Student: The target is a glycosyltransferase family 2 protein from Cyanophyceae, possibly just one domain of it: MARVSVIIPTYNCDRFLPEAIDSVLMQTYQDYEIIVIDDGSTDQTCQVLESYQNKIRYFYQQNQGSAVARNLGIKQAQGEFIAFLDADDFWLLPEKLAEQVNCFEQQPSLGSVHTGWRIVDGGRG

The starting minibinder is: MPARRKASGFVLANRNDPELLDEVVKIFAELDARDLTEEESRREFVRRIAPFLEKRGRSLAYLPP

Tutor: Each effect described here rests on how a predictive model rates the interface, so structures and outcomes alike are computed, not measured.

Student: The first variant has N14I and S59P. Binder strand residue N14 only grazes target E80, F81 and G111, while loop residue S59 shares a backbone hydrogen bond with target G111. What happens?

Tutor: It ranks higher and becomes the parent. I14 pairs its backbone with target I82 and lies against F84, while P59 keeps the G111 bond and adds contact with L110. The strand shifts register, since binder A13 previously paired with I82. Isoleucine suits strands and proline stiffens loops, so either could help.

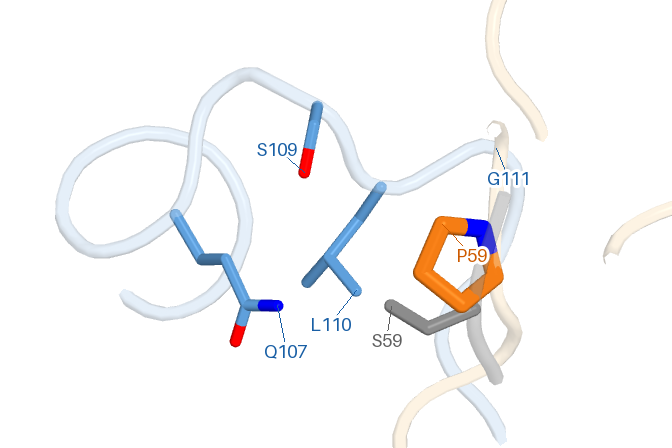
S59P is shown beside target S109, L110 and G111, with the old side chain gray, the new one orange and target residues blue. These views use one predicted model apiece and draw its polar contacts as dashes; the discussion ignores those that don't recur across predictions.

Student: What about A13L? Binder A13 now touches target Q100 and F104, and its backbone pairs with V113.

Tutor: This ranks higher too, and is carried forward. L13 keeps that pairing and extends its reach to target V4, F81, L97 and V101. Leucine probably fills a hydrophobic pocket that alanine leaves partly empty.

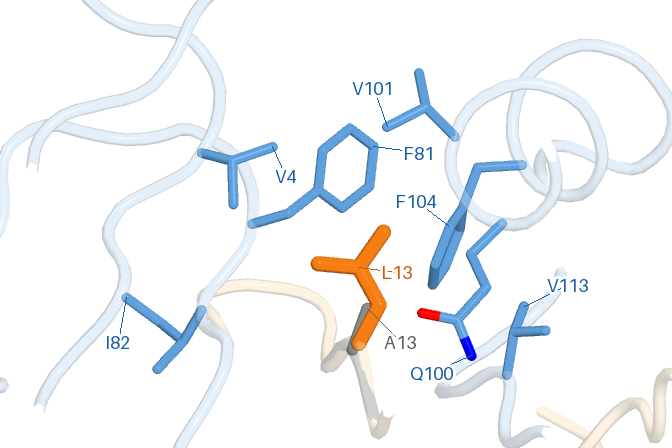
A13L appears among target V4, F81, V101 and F104.

Student: Next come L13M, N16S and F28L. Binder L13 occupies that pocket, loop residue N16 hydrogen-bonds to the backbone of target G79 and E80, and helix residue F28 rests on target R70 and F84.

Tutor: The variant ranks lower, so the parent stays. M13 leaves the pocket for target I82 and F84, S16 has no lasting contact, and L28 keeps the same partners. The strand seems to slip, though no single mutation can be blamed.

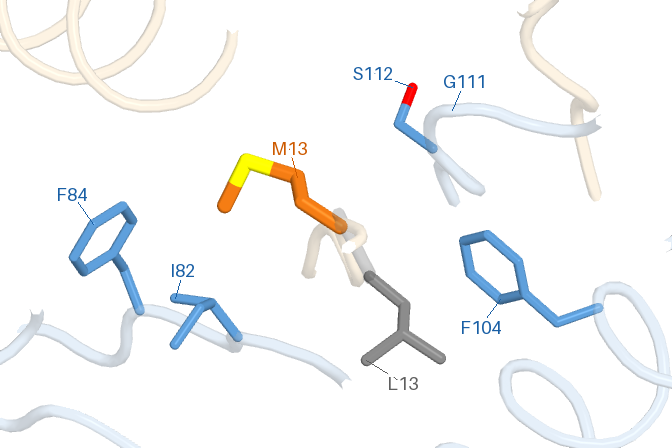
L13M is shown near target I82, F84 and F104, with the old binder overlaid on the new pose.

Student: And L21F with P59Q? L21, in the binder's first helix, meets target I74 and I82. P59 touches target L110 and bonds to G111.

Tutor: They rank far lower and are dropped. F21 retains both partners, and Q59 trades the L110 contact for S109 while adding backbone bonds. Binder L20 and V25 lose contacts, so the bulky ring may displace the helix, but losing proline could also matter.

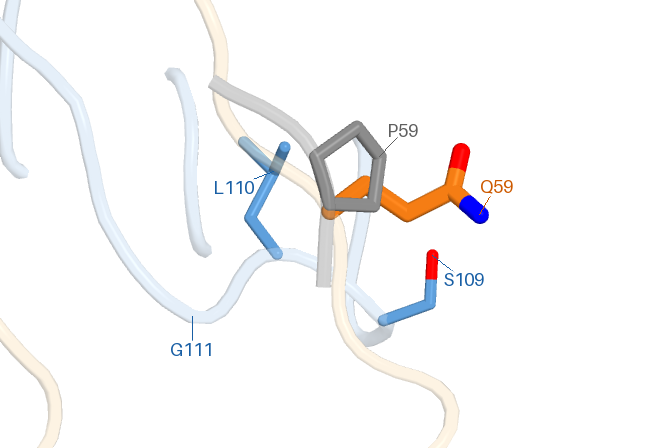
P59Q is drawn with target S109, L110 and G111.

Student: How about R5V, A7F and R15P? In the binder's opening loop, R5 skims the target around V120, and A7 touches F90 and pairs with V120. Binder R15 lies on target F104 and G111, hydrogen-bonding to P108, L110 and G111.

Tutor: The rank is about the same, and the parent stands. V5 finds target I119, F7 moves to D89 and W117, and P15 touches F81, F104 and G111 without the hydrogen bonds. These positions appear tolerant, unless their effects cancel.

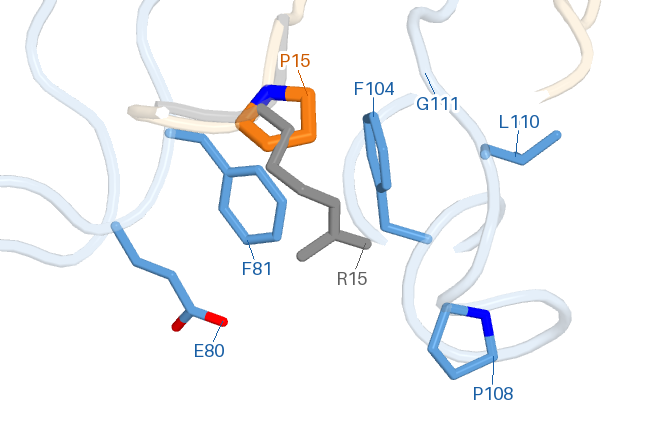
R15P is shown against target F81, F104 and G111.

Student: Then R5Q, P59I and Y62Q? Binder R5 has only glancing contacts, P59 sits by target L110 and G111, and Y62, in the second strand, covers target H114, T115 and G116.

Tutor: Again the rank hardly moves, so none is kept. Q5 stays loose, I59 preserves the L110 and G111 contacts, and Q62 retains only H114. Neither the proline nor the aromatic ring seems indispensable.

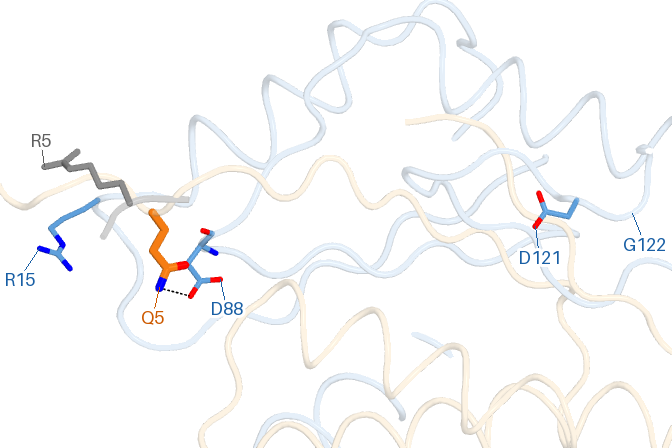
R5Q appears near target R15, D88 and D121.

Student: What do L21D, E38S and L53Y do? Binder L21 contacts target I74 and I82. In the second helix, E38 brushes target I119 and L53 lies over G111.

Tutor: Together they rank lower and are set aside. D21 loses I82, S38 has no stable partner, and Y53 still reaches G111. A charge against hydrophobic isoleucines is a plausible cost, though it isn't isolated here.

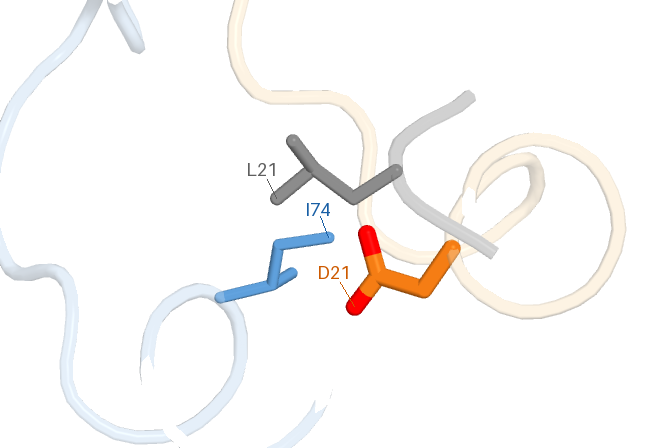
L21D is drawn by target I74, with the old binder superimposed on the new pose.

Student: And V25H alone? V25, in the binder's first helix, sits against target A67 and R70.

Tutor: It ranks lower, leaving the parent in place. H25 touches target N71 instead. A larger, polar ring probably fits poorly where the two helices meet.

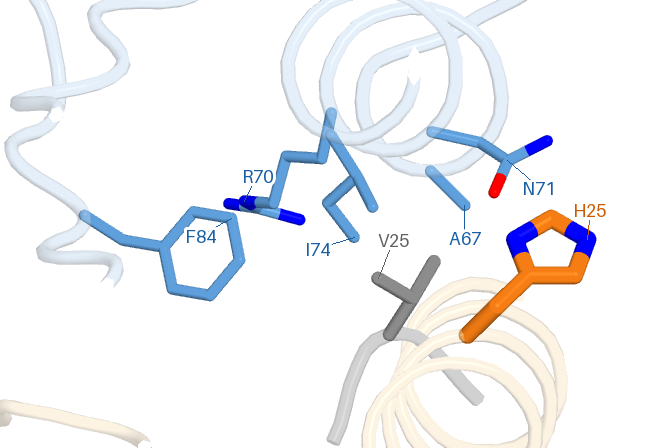
V25H is shown facing target A67, R70 and N71.

Student: What about R15P by itself? The binder's arginine lies along target F104 and bonds to the backbone of the P108 to G111 loop.

Tutor: The rank is essentially level, and the parent is retained. P15 still touches target F104 and G111 but forms none of those bonds, which suggests they are dispensable.

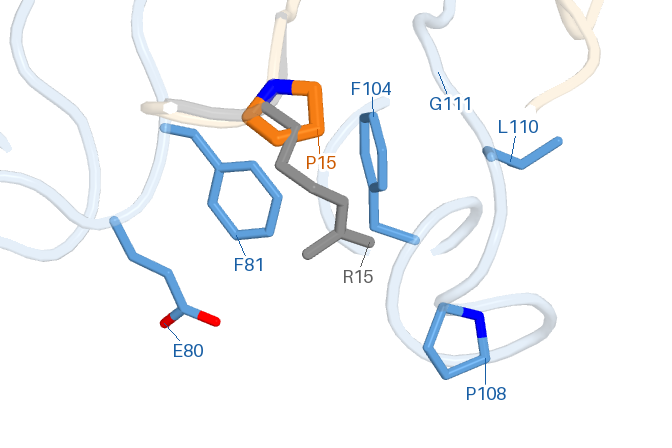
R15P appears beside target F104, P108, L110 and G111.

Student: How does R58Q fare? This binder loop arginine leans on target S109 and L110, and hydrogen-bonds to the backbone of S109 and G111.

Tutor: It ranks about even and isn't adopted. Q58 keeps only the backbone bond to target G111, so the main chain may matter more here than the side chain.

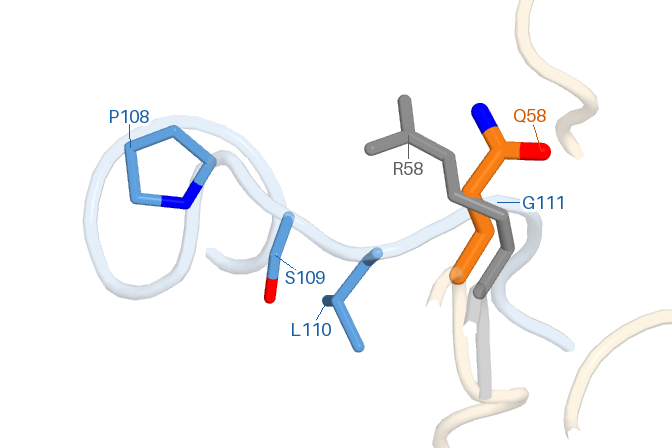
R58Q is drawn alongside target S109, L110 and G111.

Student: And A7S? Binder A7 touches target F90 and pairs its backbone with V120.

Tutor: There is no real change in rank, or any change of parent. S7 makes only faint contacts around target F90 and R118. This loop probably contributes little.

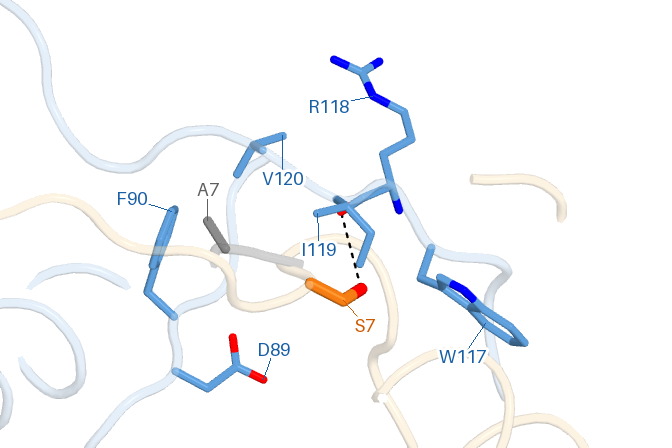
A7S is shown near target F90, R118 and V120.

Student: What about L53I, where the binder's leucine rests on target G111?

Tutor: That ranks lower and is discarded. I53 loses G111 and just grazes target S112. Isoleucine branches close to the backbone, which may sit awkwardly in this helix, but the contacts don't establish the cause.

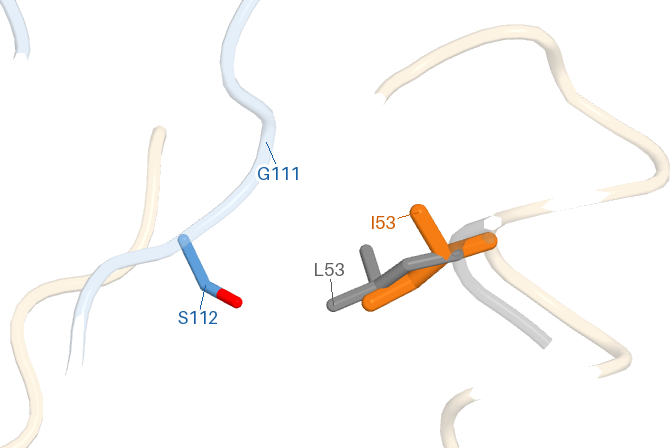
L53I appears next to target G111 and S112.

Student: Next are L12V, R42A and P65Q. Binder strand residue L12 lightly touches the target around V113. Helix residue R42 forms a salt bridge with target D89 and lies on W117. Terminal P65 touches target G116 and bonds to K96.

Tutor: The variant ranks much like the parent, which stays. V12 settles on target H114, A42 keeps W117 without the salt bridge, and Q65 keeps K96 and adds a hydrogen bond to R118. The bridge looks expendable, unless the gains offset its loss.

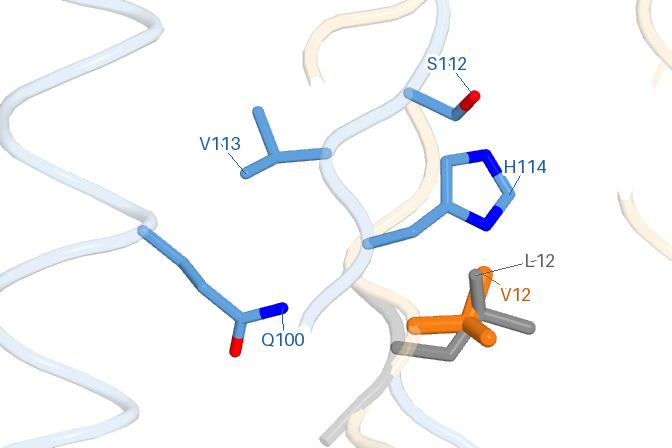
L12V is shown with target S112, V113 and H114.

Student: And F28W, D32L and E39S? Binder F28 rests on target R70 and F84, D32 hydrogen-bonds to target S66 and forms a salt bridge with R70, and E39, in the second helix, touches target W117.

Tutor: These rank far lower and go no further. W28 keeps its partners, but L32 loses both polar interactions and S39 scarcely reaches W117. Binder V25 also slips off target A67 and R70. Losing the charge pair is a likely cost, and tryptophan may crowd the helix, but the effects can't be separated.

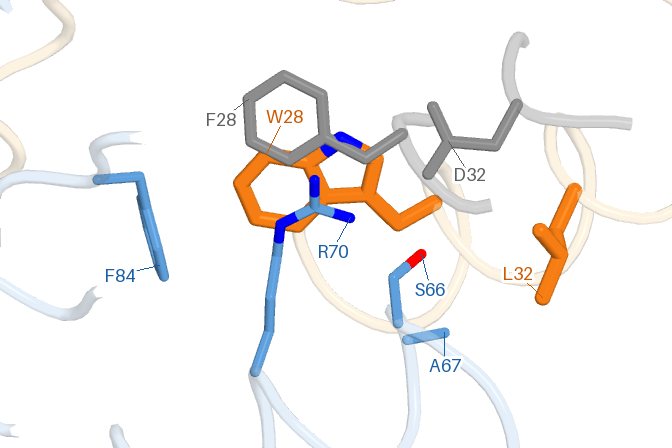
F28W and D32L are drawn opposite target S66, R70 and F84.

Student: What of L21M with L63F? Binder L21 meets target I74 and I82. L63, in the second strand, nestles among target E99, Q100, C103, V113 and T115, pairing with H114 and G116.

Tutor: The pair ranks lower, and the parent holds. M21 keeps both isoleucine contacts, whereas F63 loses target Q100, V113, T115 and the G116 bond. The ring may be too large for that groove, although methionine could share the blame.

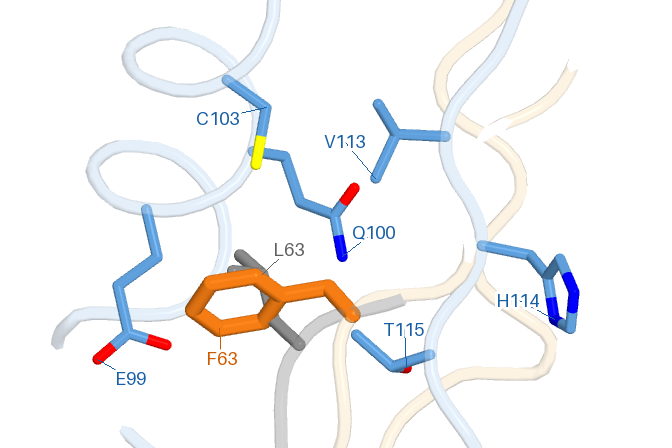
L63F is shown among target E99, C103, V113 and T115.

Student: Then R15V, E39Q and L53A? Binder R15 lies on target F104 and bonds to the loop around G111, E39 touches target W117, and L53 covers G111.

Tutor: The rank stays roughly where it was, so they aren't kept. V15 contacts target F81 and G111, Q39 retains W117, and A53 has no persistent contact. Losing G111 is therefore unlikely to explain the L53I result by itself.

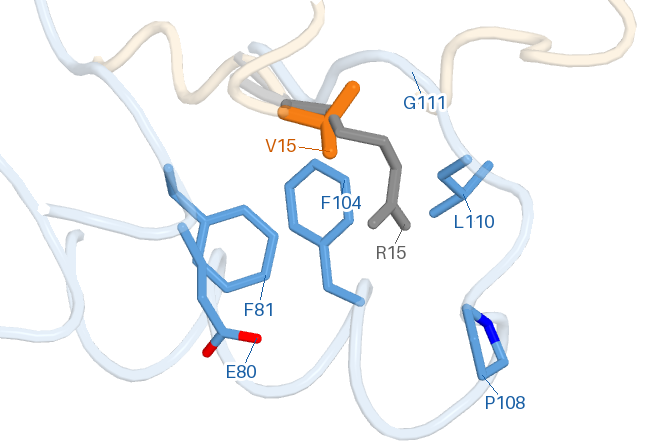
R15V appears beside target F81, F104 and G111.

Student: How about F10L and L13M? Binder loop residue F10 lies on target H114 and W117, and L13 fills the pocket around target F81, L97 and F104.

Tutor: They rank lower and are left behind. L10 keeps W117 and pairs with G116 but loses H114. M13 stays in the pocket this time, without reaching L97. Flexible methionine may fit less snugly than leucine, though both variants containing it carry other mutations.

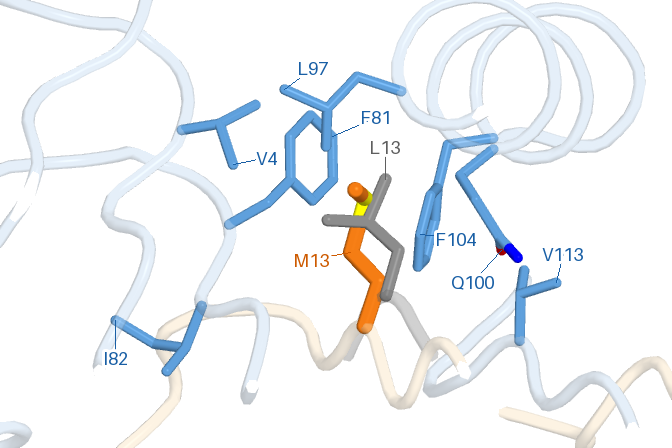
L13M is drawn among target V4, F81, L97 and F104.

Student: And V11D, L12A and L63I? Binder loop residue V11 touches target W91 and Q100 and bonds to Q100 and T115. L12 has only light contacts, and L63 occupies the groove by target C103 and V113.

Tutor: This variant ranks higher and becomes the parent. D11 hydrogen-bonds to target T115 but gives up W91 and Q100, A12 touches H114, and I63 keeps all of leucine's partners. Isoleucine's preference for strands might help, but the contacts don't explain the gain, and no mutation can take sole credit.

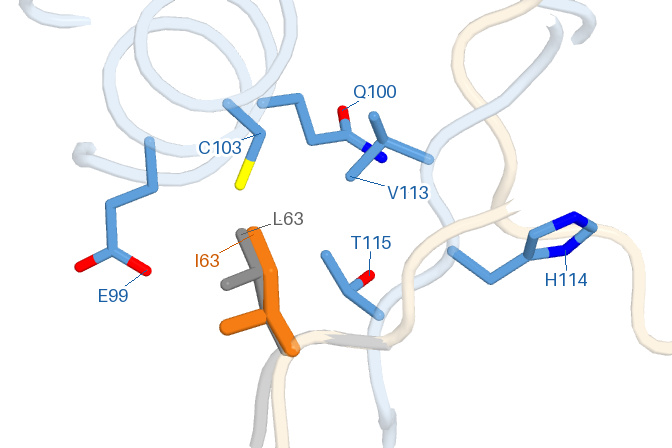
L63I is shown with target Q100, C103, V113 and T115.

Student: Which design is best overall?

Tutor: That one, combining V11D, L12A, A13L, N14I, S59P and L63I. It ranks far higher than the start, with a confidently predicted interface: MPARRKASGFDALIRNDPELLDEVVKIFAELDARDLTEEESRREFVRRIAPFLEKRGRPLAYIPP

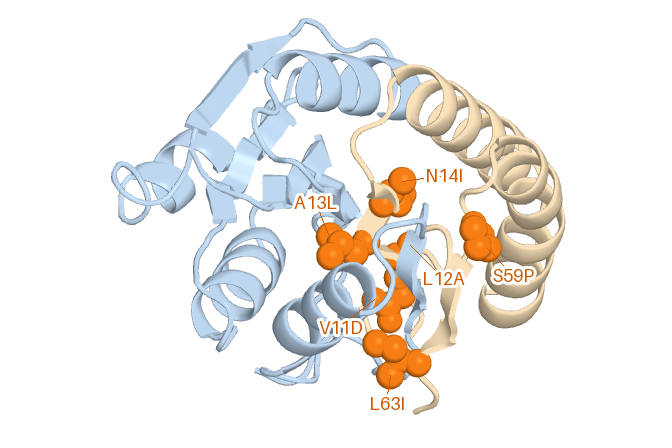
The whole final complex shows the target in pale blue, the binder in pale orange and side chains that differ from the start as orange spheres.

Student: So what does this target want from a binder?

Tutor: The predictions favor binder strands that pair with the target's backbone at I82 and along S112 to G116. The clearest side-chain preference is leucine at binder position 13, in the hydrophobic pocket formed by target V4, F81, V101 and F104. Isoleucines at 14 and 63, proline at 59, aspartate at 11 and alanine at 12 belong to favored combinations.

On the binder's first helix, the predictions favor keeping L21 against target I74 and I82, a compact V25 by A67, F28 on R70 and F84, and the acidic D32 facing S66 and R70. Binder positions 5, 7, 15 and 58 look permissive.

They argue against histidine at 25 and isoleucine at 53. Less certainly, since these come only in combinations, they disfavor methionine at 13, replacing L21, tryptophan at 28, losing the acid at 32 and an aromatic ring at 63.